The starting design is a nanobody (VHH) modelled against a surface-adhesin protein E-like domain-containing protein from Pseudomonadota. It sits against the target's strands, using CDR2, CDR3, a little of CDR1 and one face of its framework. All structures and binding effects here are computational predictions, and none is a measurement.

Target sequence: MLCAVVLCVAAAAGGQPAAADGWFTLTGDRAETSKNLIEILPEPIGVDQRVLLDLRVSRDRERTSFRGQKYRSYYAKAVVDCTARRAWYLHLSYYAQPHWAGNVIAKEEYKEGEAEVRFKDMASEWSQRMVSAACKVRKLSG

Starting nanobody: QVQLVESGGGLVQVGGSLRLSCVVSGSDFSNNDVGWYRQAPGKRREMVADIFILGSTYYAGSVKGRFTISRDNAKKTSYLQMNNVKPEDTGVYYCRLIFHQAYWGQGTQVTVSS

Backbone model:
């Protein structure tokens, strides 16, 4: 197994190395569409005292969004407050298929503070692990 | 293939205005968020503004009330209107788009002179 130089910083944050498309896997397996998968882009993009995070999630079964949209996977942009250790969705694009396959079927947009990043029916620590990974990568990139 | 090209940078006096443009090709622009980011020498790249598909915007606190992001989907273009510029606005401005991976433009230099 080859650990590419660009991926080794993400591995130090406690996960798998980033894939060739730049996504870092927090949990799950890209070979498995029946399991939960959470990935982030680990680039350290600051906004004020916070981190802007690109996040994508594939769920083990069909889920319902905050506004009643049925989905299987989504891409999202979120803002992470590293002091409060909370993250909020700004935008989500939903897919009917796992692993972001097919077309976007719906979009939702929120203000910071309205839609907290939580992974319902997953172990509750995954949102905190995501926050830690985002905030640690920001520190390492300086 | 996705390409982003920024333009409109240059020298601007403190308190002045400048408009940046980002032309996007190779994606269905109307279905992608687009954002502006900047990097000053010796500093990390930071977010300036995003505009989302449904029209919501998100701004860094340092630019709120001075900068306005907009988009023209027919032209596949995002604009950043920079008003009342300050010395700390100096840097290279990049546009960014996510389409299965991150895409960045080449950047356009903005220099605020006193």
């Amino acid at each position: 197994m080859l650990c590419a130089v660009v991926l080794c910083v993400a591995a130090a944050a406690g996960g798998q190395p980033a894939a060739a498309d730049g996504w870092f896997t927090l949990t799950g397996d890209r070979a498995e569409t029946s399991k939960n998968l959470i990935e982030i882009l680990p680039e350290p993009i600051g906004v004020d005292q916070r981190v802007l995070l690109d996040l994508r999630v594939s769920r083990d079964r069909e889920r319902t969004s905050f506004r009643g949209q049925k989905y299987r996977s989504y891409y999202a942009k979120a803002v992470v407050d590293c002091t409060a250790r909370r993250a909020w969705y700004l935008h989500l694009s939903y897919y009917a298929q796992p692993h972001w396959a097919g077309n976007v079927i719906a979009k939702e947009e929120y203000k910071e503070g309205e839609a907290e990043v939580r992974f319902k029916d997953m172990a509750s620590e995954w949102s905190q692990r995501m926050v830690s990974a985002a905030c640690k990568v920001r520190k390492l990139s300086g | 293939q996705v390409q982003l090209v920024e333009s409109g940078g240059g020298l601007v006096q403190v308190g002045g205005s400048l408009r940046l443009s980002c032309v996007v090709s190779g994606s269905d622009f109307s279905n992608n968020d687009v954002g502006w980011y900047r990097q000053a020498p010796g500093k990390r790249r930071e977010m300036v503004a995003d505009i989302f598909i449904l029209g919501s915007t998100y701004y860094a606190g340092s630019v709120k009330g001075r900068f306005t992001i907009s988009r023209d989907n027919a032209k596949k273009t995002s604009y950043l209107q920079m008003n009342n510029v300050k010395p700390e606005d100096t840097g290279v401005y990049y546009c960014r788009l996510i389409f299965h991976q991150a895409y960045w433009g080449q950047g356009t230099q903005v220099t605020v002179s006193s």

Numbering is sequential along each chain rather than by an antibody scheme. Target residues are labelled as such, and all others belong to the binder. Each variant is compared with the parent sequence, meaning the best design so far.

In Y58M+Q101M, the CDR2 tyrosine being replaced rests on target V47, V79 and L90 and hydrogen-bonds to target E112, while CDR3's Q101 touches target D21. The predicted effect on affinity is strongly detrimental. No reliable pose emerges, so neither methionine can be singled out.

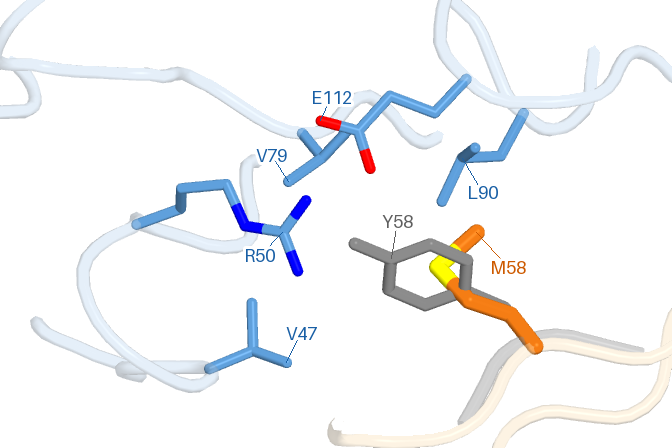
Y58M overlaid on the parent pose, with the old side chain gray, the new one orange, and target residues including V79, L90 and E112 blue. Only one of the repeated predictions is pictured each time, with dashes for its possible hydrogen bonds; the text follows the consensus of the predictions, so the two can differ.

L54T+R96L changes a CDR2 leucine lying against target K107 and E109, and a CDR3 arginine salt-bridged to target D54. Modelled in complex, this variant looks like a much weaker binder. Its placement is uncertain, though leucine clearly cannot supply that salt bridge.

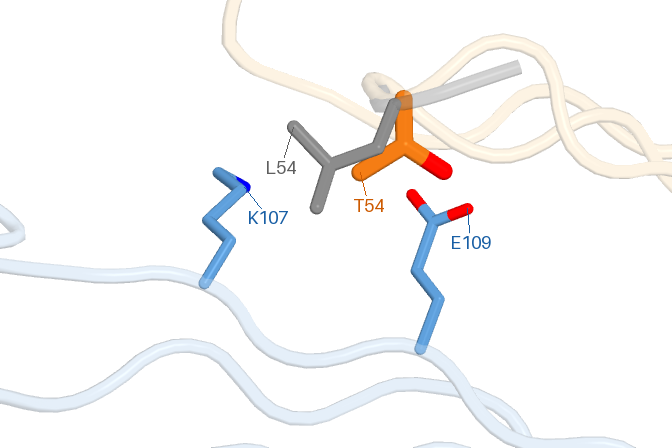
L54T overlaid on the parent pose beside target K107 and E109.

D33T+Y58F replaces CDR1's D33, which hydrogen-bonds to target H91, and removes the hydroxyl Y58 offers target E112. The binder is expected to bind more tightly, and this becomes the parent sequence. T33 still touches target H91, F58 still covers target V79 and L90, and L54 gains contact with target E108. Both hydrogen bonds are gone, suggesting that packing matters more here.

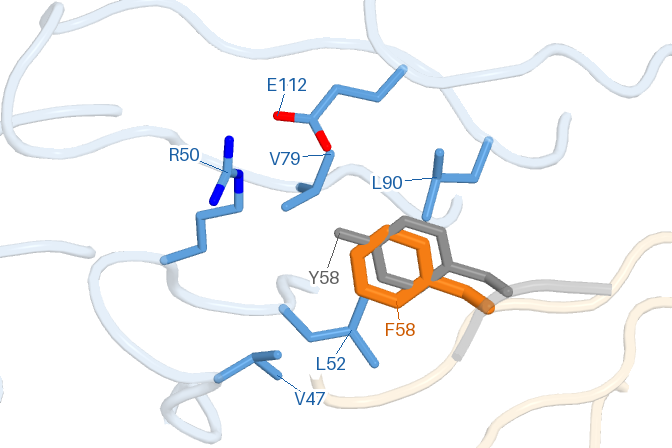
Y58F with target V47, V79, L90 and E112.

I98V+A102G trims two CDR3 residues: I98 sits against target D54 and Y75, and A102 grazes target L41. Predicted binding weakens sharply. With no dependable pose, the contacts cannot say why.

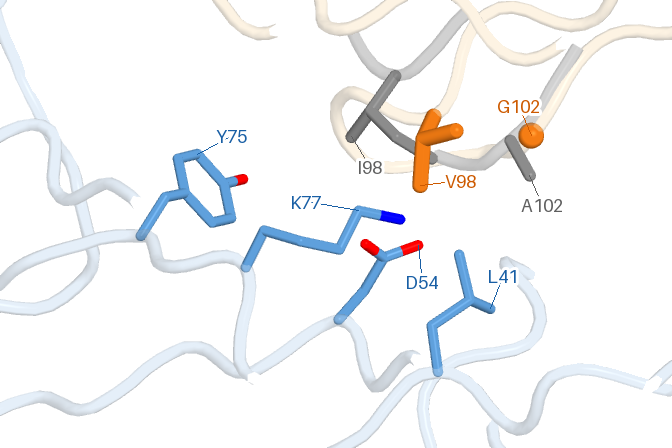
I98V+A102G near target L41, D54, Y75 and K77.

I53V+L54I+S56L+I98H changes I98 along with three CDR2 residues whose backbones hydrogen-bond to target E109. S56 also bonds to it through its side chain. Computed affinity falls steeply, and the model cannot settle on a complex. Losing the serine hydroxyl is one possible cause among several.

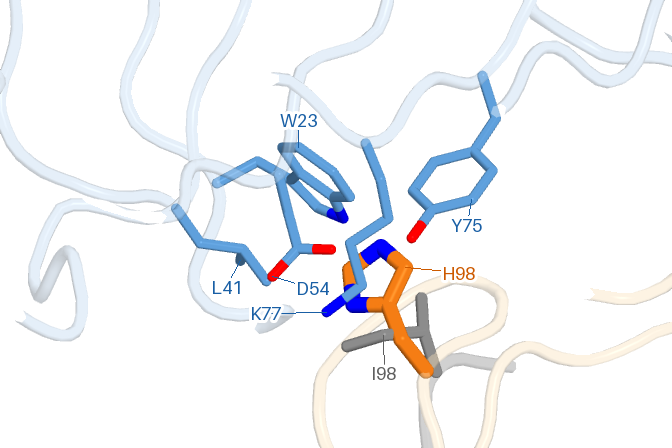
I98H overlaid on the parent pose near target D54, Y75 and K77.

I53F+G55E enlarges I53, which lies against target H91 and K107, and G55, which skims target E109. In the model, the pair seems to diminish affinity greatly. F53 touches target V104 instead, E55 finds no lasting partner, and S56 loses its backbone bond to target E109. Added bulk probably displaces the loop, and an acid beside target E109 may not help.

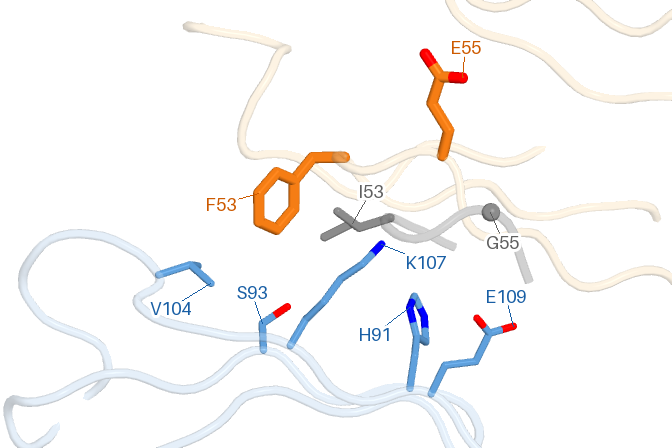
I53F+G55E with target H91, V104, K107 and E109.

L54E+I98V alters the leucine spanning target K107, E108 and E109, and again shortens the isoleucine at target D54 and Y75. The expected effect on affinity is heavily detrimental. The pose shifts, with E54 hydrogen-bonding to target H91 and S93 and V98 touching target L41 and Y75. Position 54 loses its backbone bond to target E109, and F52 leaves target L90, so the new bonds apparently fail to repay the old fit.

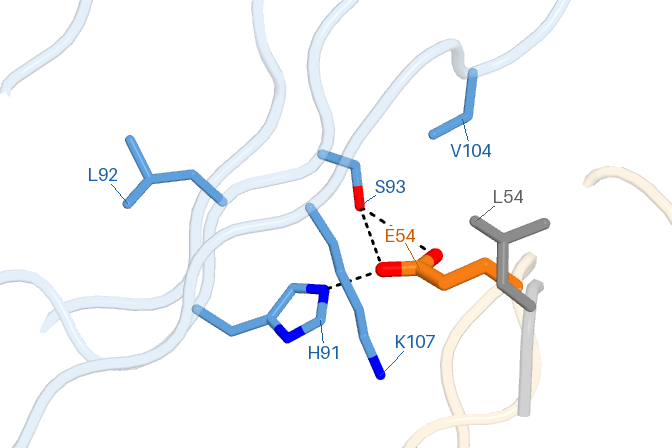
L54E near target H91, S93 and K107, with the old binder overlaid on the new pose.

In T33D+D50N+F58Y+R96K, the outgoing T33 touches target H91, and F58 covers target V79 and L90. D50 and R96 form salt bridges with target K77 and D54, respectively. The modelled variant appears far weaker. D33 takes over the bridge to target K77 as N50 all but lets go, while Y58 and K96 keep their predecessors' partners. L54 loses target E108, but so little else changes that the contacts hardly explain the drop.

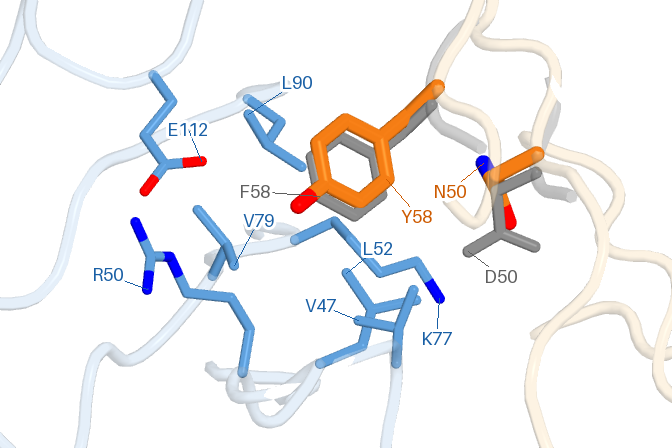
F58Y+D50N with target L52, K77, V79 and L90.

D50E+F52L+F58W+Q101E touches the bridge to target K77, the contact with target D21, and both CDR2 rings on target L90. F52 also reaches target K77, H91 and E109. Much looser binding is expected. No trustworthy pose results, though shrinking one ring while enlarging the other could spoil their shared packing.

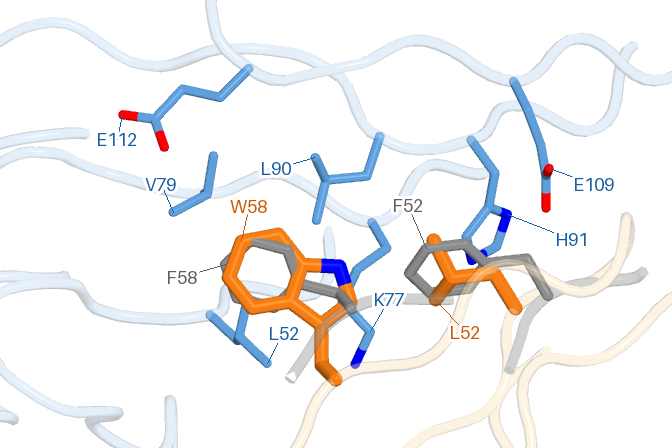
F58W+F52L near target K77, V79, L90 and H91.

D50L+I53S replaces the aspartate paired with target K77 and the isoleucine against target H91 and K107. Predicted binding weakens, though less drastically. L50 reaches target L52, and S53 hydrogen-bonds to target K107 but leaves target H91. Losing the charge pair or the nonpolar cover on that histidine could be responsible.

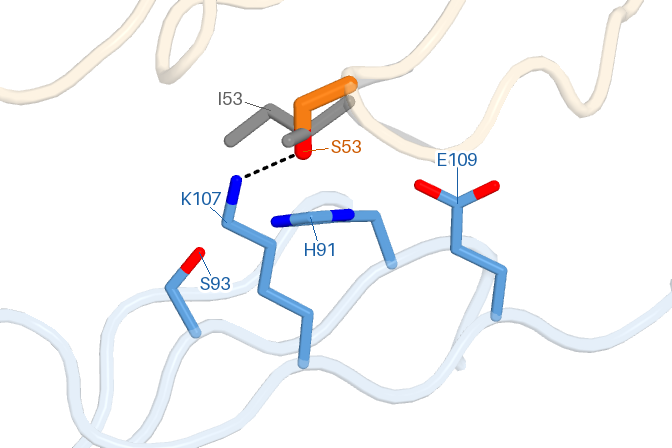
I53S with target H91, S93, K107 and E109.

I53V+S56V shortens that same isoleucine and replaces the serine whose hydroxyl bonds to target E109. Computed affinity drops a long way. V53 keeps the old contacts and V56 keeps its backbone bond, but the side-chain bond disappears, as does the framework contact between W104 and target I45. A nonpolar group against a carboxylate is a plausible culprit, although this variant does not isolate it.

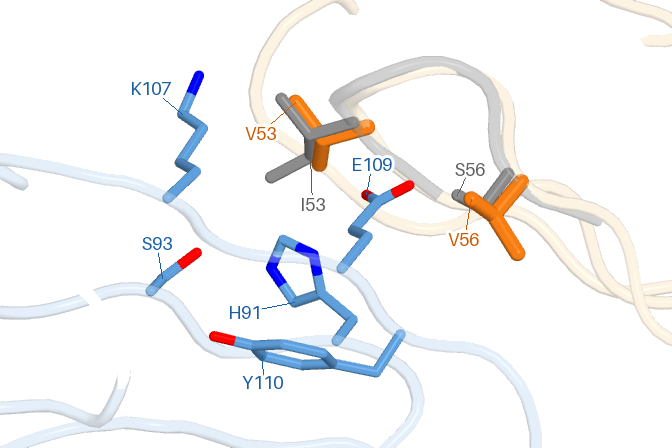
I53V+S56V with target H91, K107 and E109.

I53P+F58Y changes the isoleucine on target H91 and K107 and the phenylalanine on target V79 and L90. The pair seems to enhance modelled affinity and is carried forward as the parent sequence. P53 keeps both packing partners but loses the backbone bond to target E109, and Y58 adds target L52. Proline may hold the loop in a suitable shape. W104 leaves target I45 here too, so that loss alone is unlikely to explain the previous result.

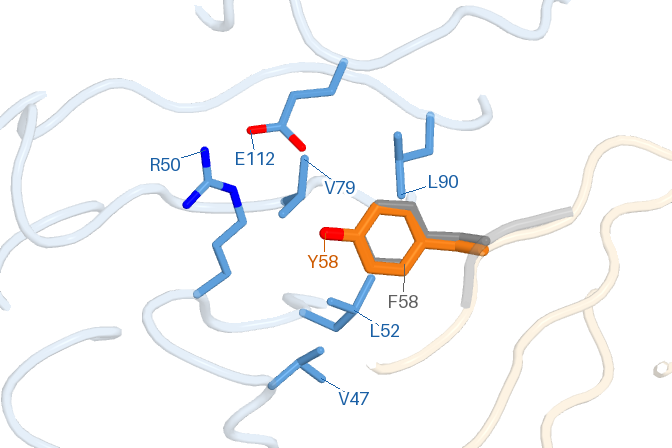
F58Y with target L52, V79 and L90.

T33E+Y58V replaces a threonine only brushing target Y75, K77 and H91, and the ring on target L52, V79 and L90. Essentially no effect on affinity is expected, and the parent sequence stays. E33 hydrogen-bonds to target Y75 and salt-bridges to target K77, albeit close to the like charge of target D54. V58 makes only faint contact, so polar gains may offset lost packing.

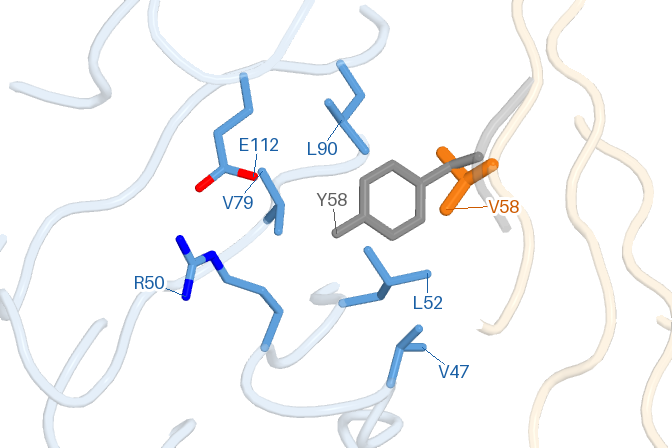
Y58V with target L52, V79 and L90.

P53R+S56K+Y58I+I98M replaces the proline on target H91 and K107, the serine on target E109, the ring on target V79 and L90, and the isoleucine on target D54 and Y75. The prediction is a much weaker binder, with no convincing pose. Arginine near target K107 could be repelled, but the individual effects are unresolved.

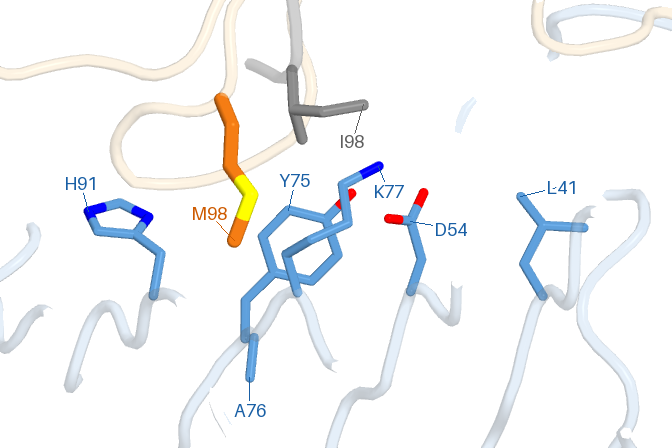
I98M near target D54, Y75 and K77.

N32S+I98T+Q101G+A102S changes CDR1's N32, which has no stable contact, and the CDR3 residues at target D54 and Y75, target D21 and target L41. Tighter binding is expected, and all four mutations are kept. The new side chains touch little themselves, but S30 gains a backbone bond to target K107, N31 meets target V104, and framework R45 meets target I45. D50 loses its salt bridge. The benefit may come from letting the loops resettle, since valine at 98 is similarly small but appears only in much weaker predictions.

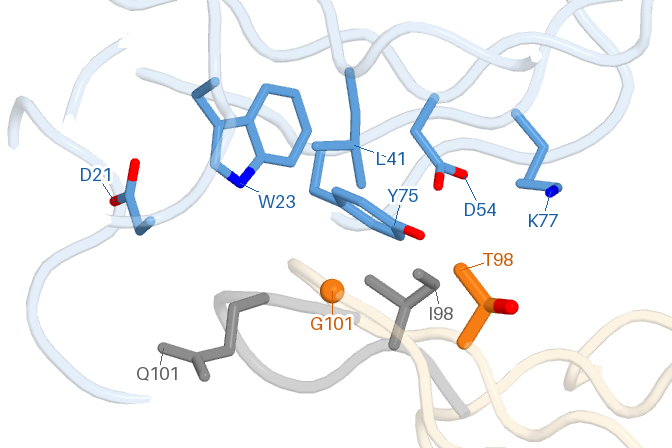
I98T+Q101G near target W23, L41, D54 and Y75.

The best design overall carries N32S+D33T+I53P+I98T+Q101G+A102S. It is predicted to bind far better than the start, with a confidently modelled interface.

Final nanobody: QVQLVESGGGLVQVGGSLRLSCVVSGSDFSNSTVGWYRQAPGKRREMVADIFPLGSTYYAGSVKGRFTISRDNAKKTSYLQMNNVKPEDTGVYYCRLTFHGSYWGQGTQVTVSS

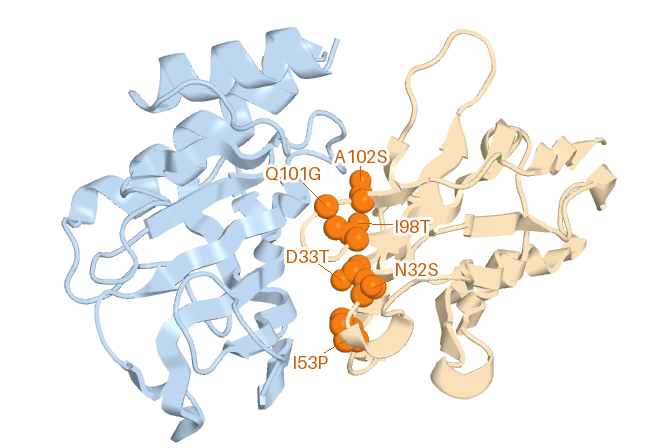
The final complex, with the target pale blue, the binder pale orange and side chains that differ from the start as orange spheres.

For this target, the predictions favor an interface centred on CDR2. That means F52 on target K77, L90 and H91, a compact proline at 53 against target H91 and K107, and L54 along target K107 to E109. G55 and S56 supply hydrogen bonds to target E109. Either phenylalanine or tyrosine suits position 58 over target V79 and L90, although valine is tolerated alongside E33.

Around that core, the favored design uses framework Y37, R45, M47 and W104 to cover target I45 and V47. In CDR3, small residues at 98, 101 and 102 accompany F99 and H100 packing on target Y75, while R96 now pairs with target E43.

Because every variant combines mutations, the warnings are tentative. The predictions argue against bulk at 53 and 55, replacing L54 or the S56 hydroxyl, and adding polar contacts at the expense of CDR2's fit.